# A minibinder against human Neuferricin

The binder covers a surface of human Neuferricin made up of an exposed β-strand and the residues around it. The design is a 64-residue minibinder whose first strand pairs with this target strand while its first helix lies alongside. All structures are computed, and each effect reflects a prediction model's rating of the interface rather than a measurement.

Target sequence: ARLMGWWGPRAGFRLFIPEELSRYRGGPGDPGLYLALLGRVYDVSSGRRHYEPGSHYSGFAGRDASRAFVTGDCSEAGLVDDVSDLSAAEMLTLHNWLSFYEKNYVCVGRVTGRFYGEDGLPTPALTQVEAAITRGLEANKLQLQEKQTFPPCNAEWSSARGSRLWCSQKSGGVSRDWIGVPRKLYKPGAKEPRCVCVRTTGPPSGQMPDNPPHRNRGDLDHPNLAEYTGCPPLAITCSFPL

Starting binder: MDKEEFDRIVAELRKKLEELRKIADEVRVSIGDFILYANDDIRELKYKGMILSRIDKNGMFYIL

A model of the two together, with the target as the first chain:
């Protein structure tokens, strides 16, 4: 018989074995509709139309299919929890999915296996995943800071008119209160420059208040920038006809 | 439009997209009524405003 009361799982929190979890597929007679992500078990009853039998994501129900969240391989071979070979970008995708489930569904426990031991504590595999996510988030933060200083250009090409590079207050997916002008940005060690939008007024980015007076040219004089040939230097759009 | 012409247009659009993605993170390429668009979050092919395919940053594939 099952014990109830104070010693049981805290606030409905449970430790599942995979066989027990597999019963939560949302079918007739099933005890519920759950799935696991990185060993954390979520009650997905509020998203039933996505996970119930016959639905597009029904293969995720009753298991930890962490890998399939990234790969999109929903065959039986792909509905597994092995994420050991995933890239840093793929690890951030898992983190985004975990954040989505934490926001939208109730965590009801953990499942034993790859990510949690029989004592309910993290395994080395889970620790490695968490470390990879942390490294990815730190790298992403630096990249976002670089994008704030030098937002990417928008680019277009058509067979009728050739290429166009341009800046706006939202270009490159970076919303800001300035437009800027297109420039080539050469990073140390890079073979190819990227098109970035460069602020044309105010102090250079990152300049401290006690620096020498600035020339009100924003970042235009940054040593790693170059103009596009044939583009007026202060134009927000550069066109390159066929 | 037959399938061979469709495949050639899409292949040229992909080639141009890859060329521009080397220098920009948000890119649109077009031939006639076909538009292939990409940014950090999505890649999307349209014909006359209709989405023919879309892939998001999570690898989710949509056919509309």
């Amino acid at each position: 018989a099952r014990l109830m009361g104070w010693w049981g799982p805290r606030a409905g929190f449970r430790l599942f074995i995979p066989e027990e979890l597999s019963r939560y597929r949302g079918g007739p007679g099933d005890p519920g509709l759950y799935l696991a992500l990185l060993g954390r078990v979520y009650d997905v009853s509020s998203g039933r139309r996505h996970y119930e039998p016959g639905s597009h994501y029904s293969g995720f129900a009753g298991r930890d299919a962490s890998r399939a969240f990234v790969t999109g391989d929903c065959s039986e071979a792909g509905l597994v929890d092995d994420v050991s070979d995933l890239s840093a970008a793929e690890m951030l995708t898992l983190h985004n999915w975990l954040s989505f489930y934490e926001k939208n569904y109730v965590c009801v426990g953990r499942v034993t296996g790859r990510f949690y031991g029989e004592d309910g504590l993290p395994t080395p595999a889970l620790t490695q995943v968490e470390a990879a996510i942390t490294r990815g988030l730190e790298a992403n933060k630096l990249q976002l800071q670089e994008k704030q200083t030098f937002p990417p250009c928008n680019a277009e090409w058509s067979s009728a008119r050739g290429s166009r590079l341009w800046c706006s207050q939202k270009s490159g997916g970076v919303s800001r209160d300035w437009i800027g002008v297109p420039r080539k940005l050469y990073k140390p060690g890079a073979k190819e420059p990227r098109c970035v939008c460069v602020r044309t007024t105010g102090p250079p980015s990152g300049q401290m208040p006690d620096n020498p007076p600035h020339r009100n040219r924003g970042d235009l004089d940054h040593p790693n920038l170059a103009e596009y040939t044939g583009c007026p230097p202060l134009a927000i759009t550069c066109s390159f006809p066929l | 439009m037959d399938k061979e012409e469709f495949d050639r247009i899409v292949a040229e659009l992909r080639k141009k997209l890859e060329e521009l993605r080397k220098i920009a993170d948000e890119v649109r390429v077009s031939i006639g009524d076909f538009i292939l668009y990409a940014n950090d979050d999505i890649r999307e092919l349209k014909y006359k405003g209709m989405i023919l395919s879309r892939i998001d940053k999570n690898g989710m594939f949509y056919i509309l």

Each candidate is made from the incumbent, the best design so far, and compared with it.

## The end of helix 1 and the paired strand

The first candidate carries I23F. Binder I23, in helix 1, rests against target L165 and shares a backbone hydrogen bond with target C195. Computed binding goes down, and the starting design stays. The model finds no reliable placement for this candidate, so it is only a guess that the ring is too bulky here.

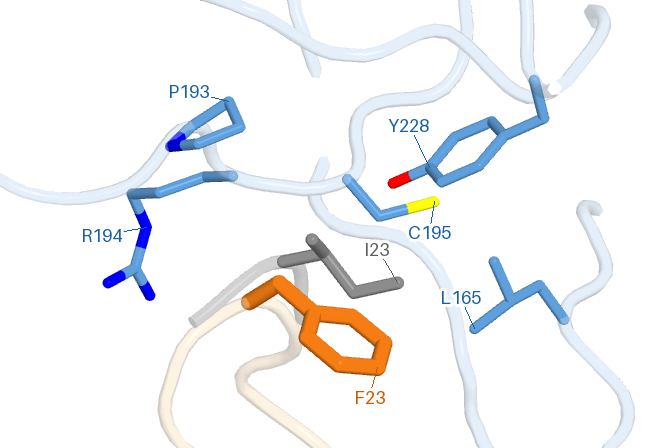
I23F near target L165, P193, R194, C195 and Y228, with the old side chain gray, the new one orange and target residues blue. Each close-up shows one of several predicted models, with close polar atoms joined by dashes; the text goes by what most predictions agree on, which may be fewer bonds.

S30I changes a serine in strand 1 that holds target W157 and S159 through backbone hydrogen bonds alone. The candidate is predicted to bind better and becomes the incumbent. I30 keeps those bonds and packs against target E156 and S158, while binder L20 gains contact with target A155. A β-branched side chain suits a strand, and its extra carbons probably cover surface that serine leaves open.

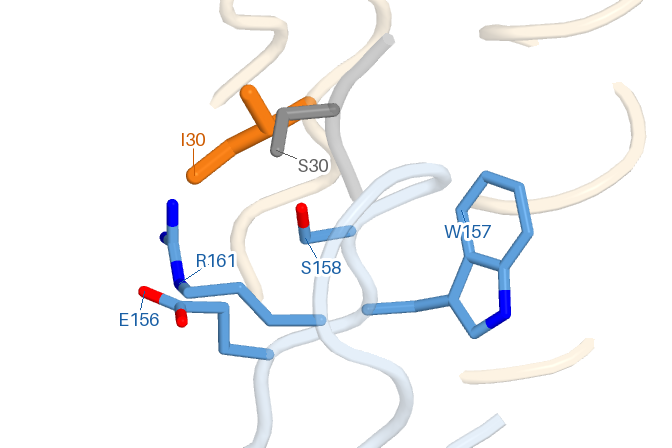
S30I beside target E156, W157, S158 and R161.

Next is D25G, in the loop between helix 1 and strand 1. The aspartate forms salt bridges with target K147 and R194 and touches P152. Computed binding goes up, and the mutation is kept. G25 gives up those contacts but makes a backbone hydrogen bond with target C153, and binder A24 settles against target A155. Glycine's flexibility may let the strand pairing extend, which appears to be worth more than the salt bridges.

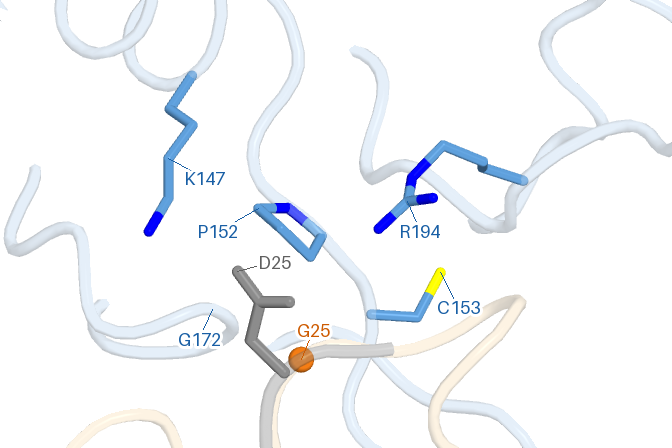
D25G with target K147, P152, C153, G172 and R194.

At the far end of strand 1, I31Y replaces an isoleucine that leans on target W157. Predicted binding is about the same, so I31 stays. The tyrosine lies against target S159 instead. Binder K57 and N58 gain contacts with target N96, W97 and F100, while binder L20 loses W157, and these changes may cancel out.

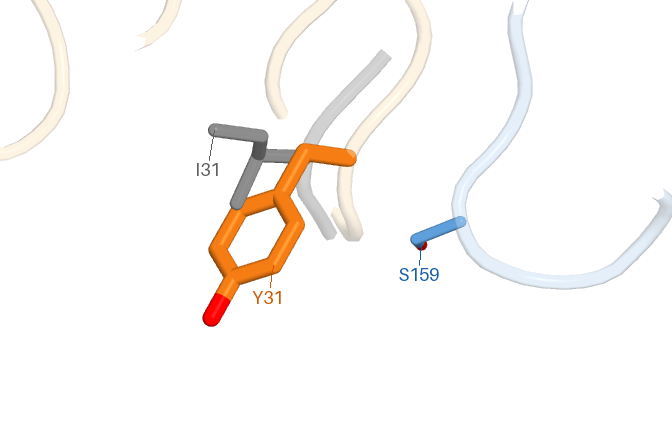
I31Y near target S159, with the old binder laid onto the new pose.

R28W alters the middle of strand 1, where the arginine pairs with the backbone of target A155 and W157. Its side chain touches target E156 and forms a salt bridge with it, but also sits near the like charge of target R164. The candidate is predicted to bind slightly more tightly and takes over as incumbent. W28 preserves the backbone bonds and spreads across target N154, E156 and W166, though binder E26 loses its packing against N154. Broader packing and relief of repulsion plausibly just outweigh the lost salt bridge.

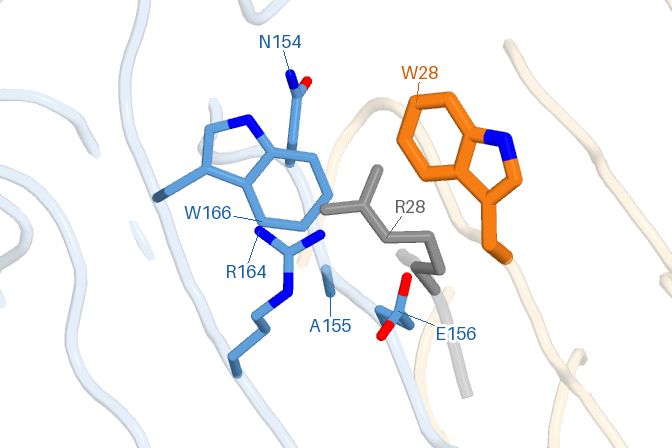
R28W among target N154, A155, E156, R164 and W166.

E26D shortens a strand 1 residue whose only contact is now a backbone hydrogen bond with target A155. By the model, this candidate is probably less likely to bind, and it is set aside. D26 keeps the bond and touches target N154, but the binder shifts and its L20 loses target E156. The shift may cost more than the new contact returns.

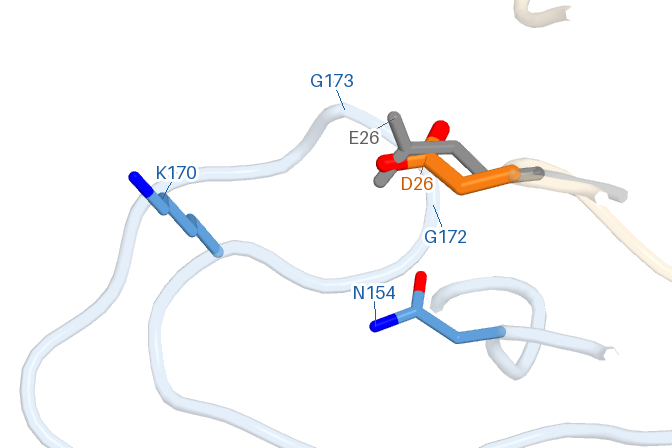
E26D with target N154, K170, G172 and G173.

## Around target W157 and the ends of the strand

V29M replaces a strand 1 valine that sits against target W157. Computed binding drops sharply, and the valine is retained. Methionine still reaches W157, but binder K16 loses that ring and binder L20 loses target A155 and E156. New contacts from binder N58 and M60 to target F100, and from M60 to target H50, do not compensate. The longer side chain likely disturbs how helix 1 sits against the target strand.

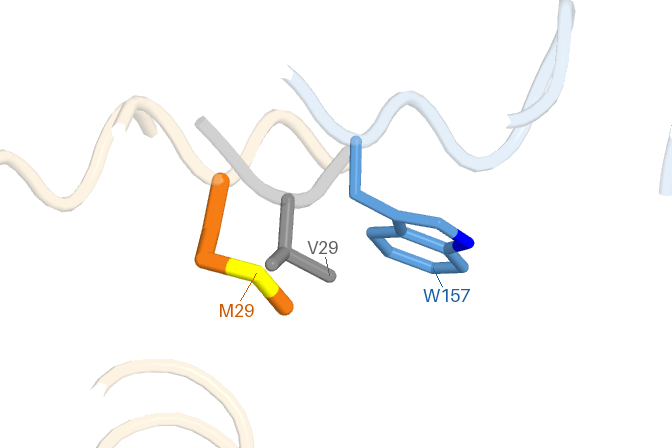
V29M beside target W157.

In helix 1, L20H changes a leucine that touches target A155, E156 and W157. The prediction hardly moves, and the incumbent stands. Histidine keeps A155 and W157 and hydrogen-bonds to target S163, while binder I23 regains target L165. These gains seem to balance the loss of some nonpolar packing.

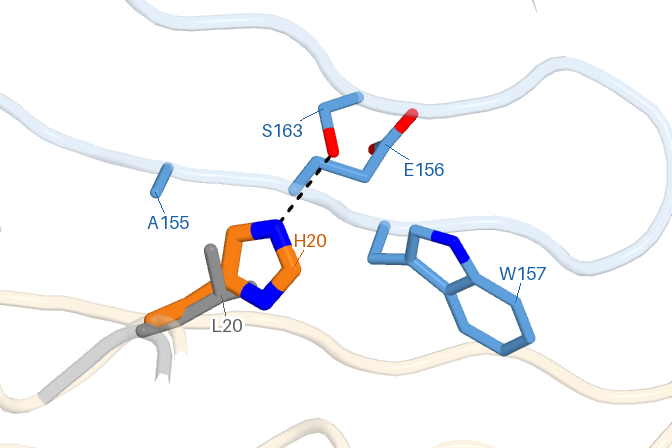
L20H with target A155, E156, W157 and S163.

R8K/E26D combines a mutation at binder R8, a helix 1 residue with no lasting target contact, with one at E26, which bonds to the backbone of target A155. The pair is predicted to bind far worse and is dropped. No trustworthy pose emerges, so contacts cannot explain the result. E26D alone is milder, which suggests that R8K adds to the harm in this combination.

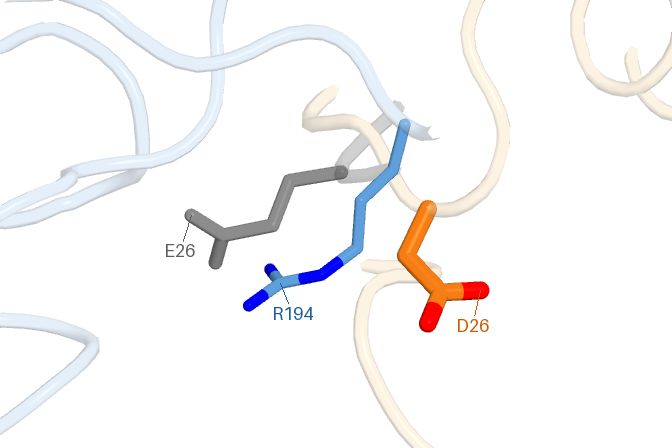
E26D from R8K/E26D near target R194, with the old binder laid onto the new pose.

K16V puts a short, branched residue in helix 1, where lysine lies along target W157. The model predicts weaker binding, so K16 remains. Valine also touches W157, but the binder adopts a different pose. Its shorter reach and lower helix propensity could both contribute.

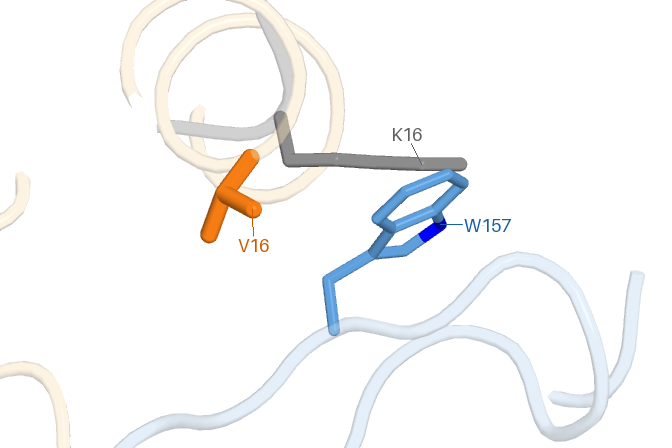
K16V beside target W157, with the old binder laid onto the new pose.

E26N swaps the glutamate paired with target A155 for a shorter, neutral residue. Computed binding holds level, and the mutation is not carried forward. N26 keeps the backbone bond and both touches and hydrogen-bonds to target N154. Binder I55 and F61 pick up target W97 and binder M60 picks up F100, while binder L20 loses target A155 and E156. The trade appears to be even.

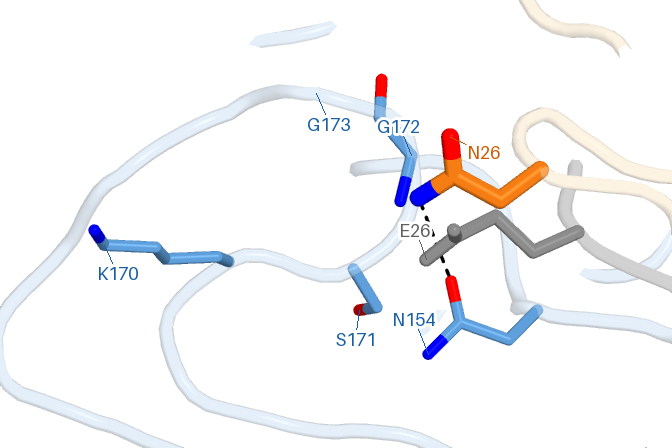
E26N with target N154, K170, S171, G172 and G173.

G32Q adds a side chain in the loop after strand 1, where glycine only grazes target S159. By the model, the candidate is far less likely to bind, and it is discarded. Its placement is too uncertain to read contacts from. The loop may need a backbone shape that glycine adopts easily, or it may lack room for glutamine.

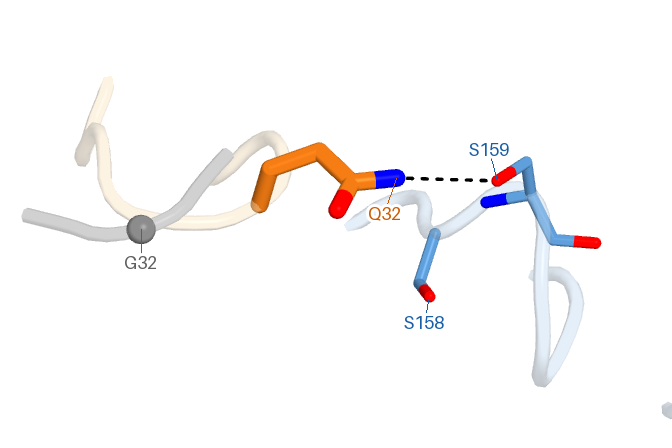
G32Q near target S158 and S159, with the old binder laid onto the new pose.

## Outlying positions and the face of strand 1

M60K lies in binder strand 5, where the incumbent's methionine has no consistent contact with the target. Predicted binding is essentially unchanged, and M60 stays. Lysine finds no stable partner either, which fits a position that contributes little in this pose.

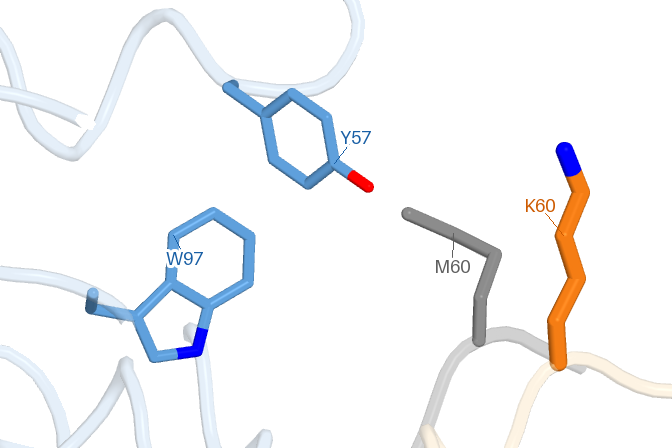
M60K with target Y57 and W97.

I30Y revisits the isoleucine that covers target E156 and S158 and pairs with the backbone of W157 and S159. Computed binding falls, leaving I30 in place. Tyrosine keeps the same partners, and binder D56, K57 and N58 even gain contacts with target W97, N96 and T93, respectively. The contacts do not explain the loss, though a compact, β-branched residue may fit this strand better than a large ring.

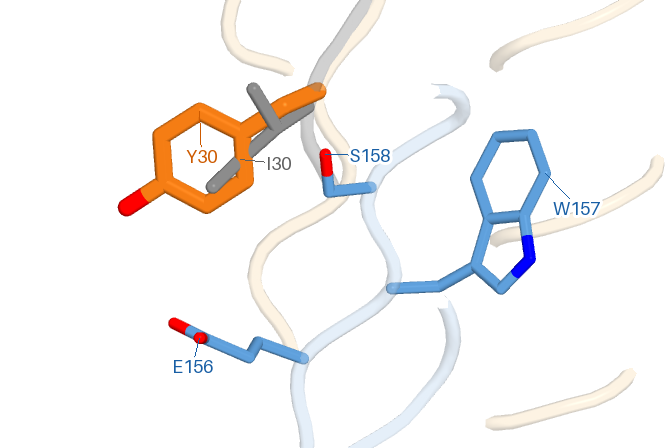
I30Y beside target E156, W157 and S158.

E18R/E26D reverses the charge of binder E18, a helix 1 residue without a steady target partner, and shortens the glutamate that bonds to the backbone of target A155. The candidate is predicted to bind more tightly and becomes the incumbent. R18 makes no lasting contact, D26 keeps the backbone bond, and binder L20 loses target E156, so the contacts offer no explanation. Comparison with E26D alone points to E18R as helpful in this background, perhaps through overall charge or helix stability, but E18R is never tested by itself.

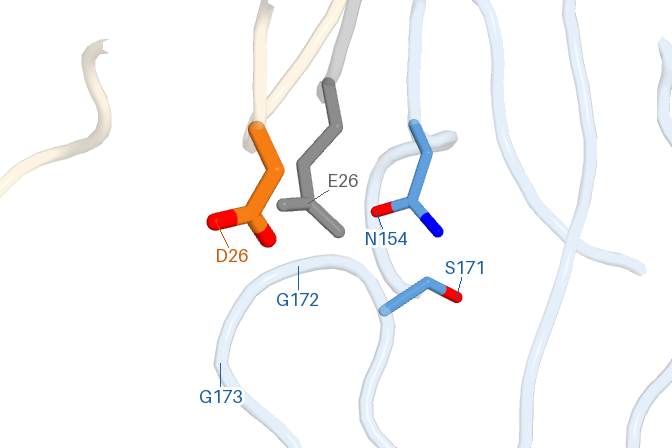
E26D from E18R/E26D with target N154, S171, G172 and G173.

## The whole interface

The best design overall carries E18R/D25G/E26D/R28W/S30I. It is predicted to bind far better than the starting design, and the model is confident in its interface.

Final binder: MDKEEFDRIVAELRKKLRELRKIAGDVWVIIGDFILYANDDIRELKYKGMILSRIDKNGMFYIL

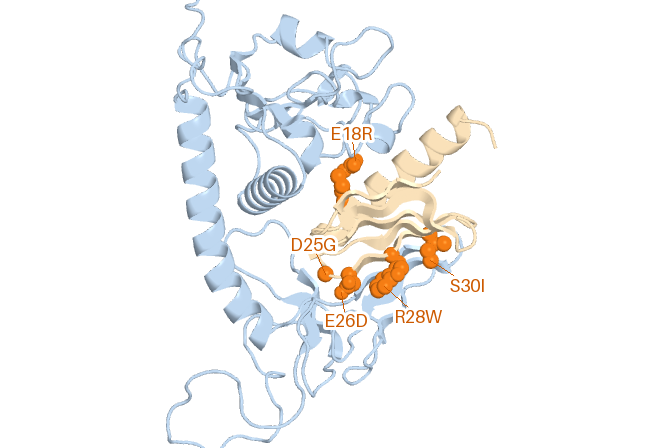
The final complex, with the target pale blue, the binder pale orange and side chains that differ from the start as orange spheres.

The predictions favor a binder built around backbone pairing, with binder G25, D26, W28 and I30 bonding along target C153, A155, W157 and S159. On that strand they prefer a compact, branched hydrophobe at position 30 and, slightly, a broad aromatic at 28. Glycine is favored in the loops at either end, at 25 and 32. Position 26 keeps its backbone bond with glutamate, aspartate or asparagine, and aspartate shows no benefit on its own.

Target W157 is surrounded by binder K16, L20, V29 and I31. Here the model prefers the long lysine at 16 and the small valine at 29, while tolerating histidine at 20 and tyrosine at 31. Nearby, binder K22 and I23 hydrogen-bond to target R194 and C195, and binder D40 forms a salt bridge with target K147. In the final pose, binder I55, M60 and Y62 also cover a patch formed by target H50, Y51, H56, Y57 and W97, although added contacts in that area do not by themselves signal better computed binding.

The predictions argue against phenylalanine at 23, tyrosine at 30, methionine at 29, valine at 16, glutamine at 32 and the R8K/E26D pair. They also suggest that a salt bridge can be worth giving up when the replacement extends the backbone pairing or packs more broadly.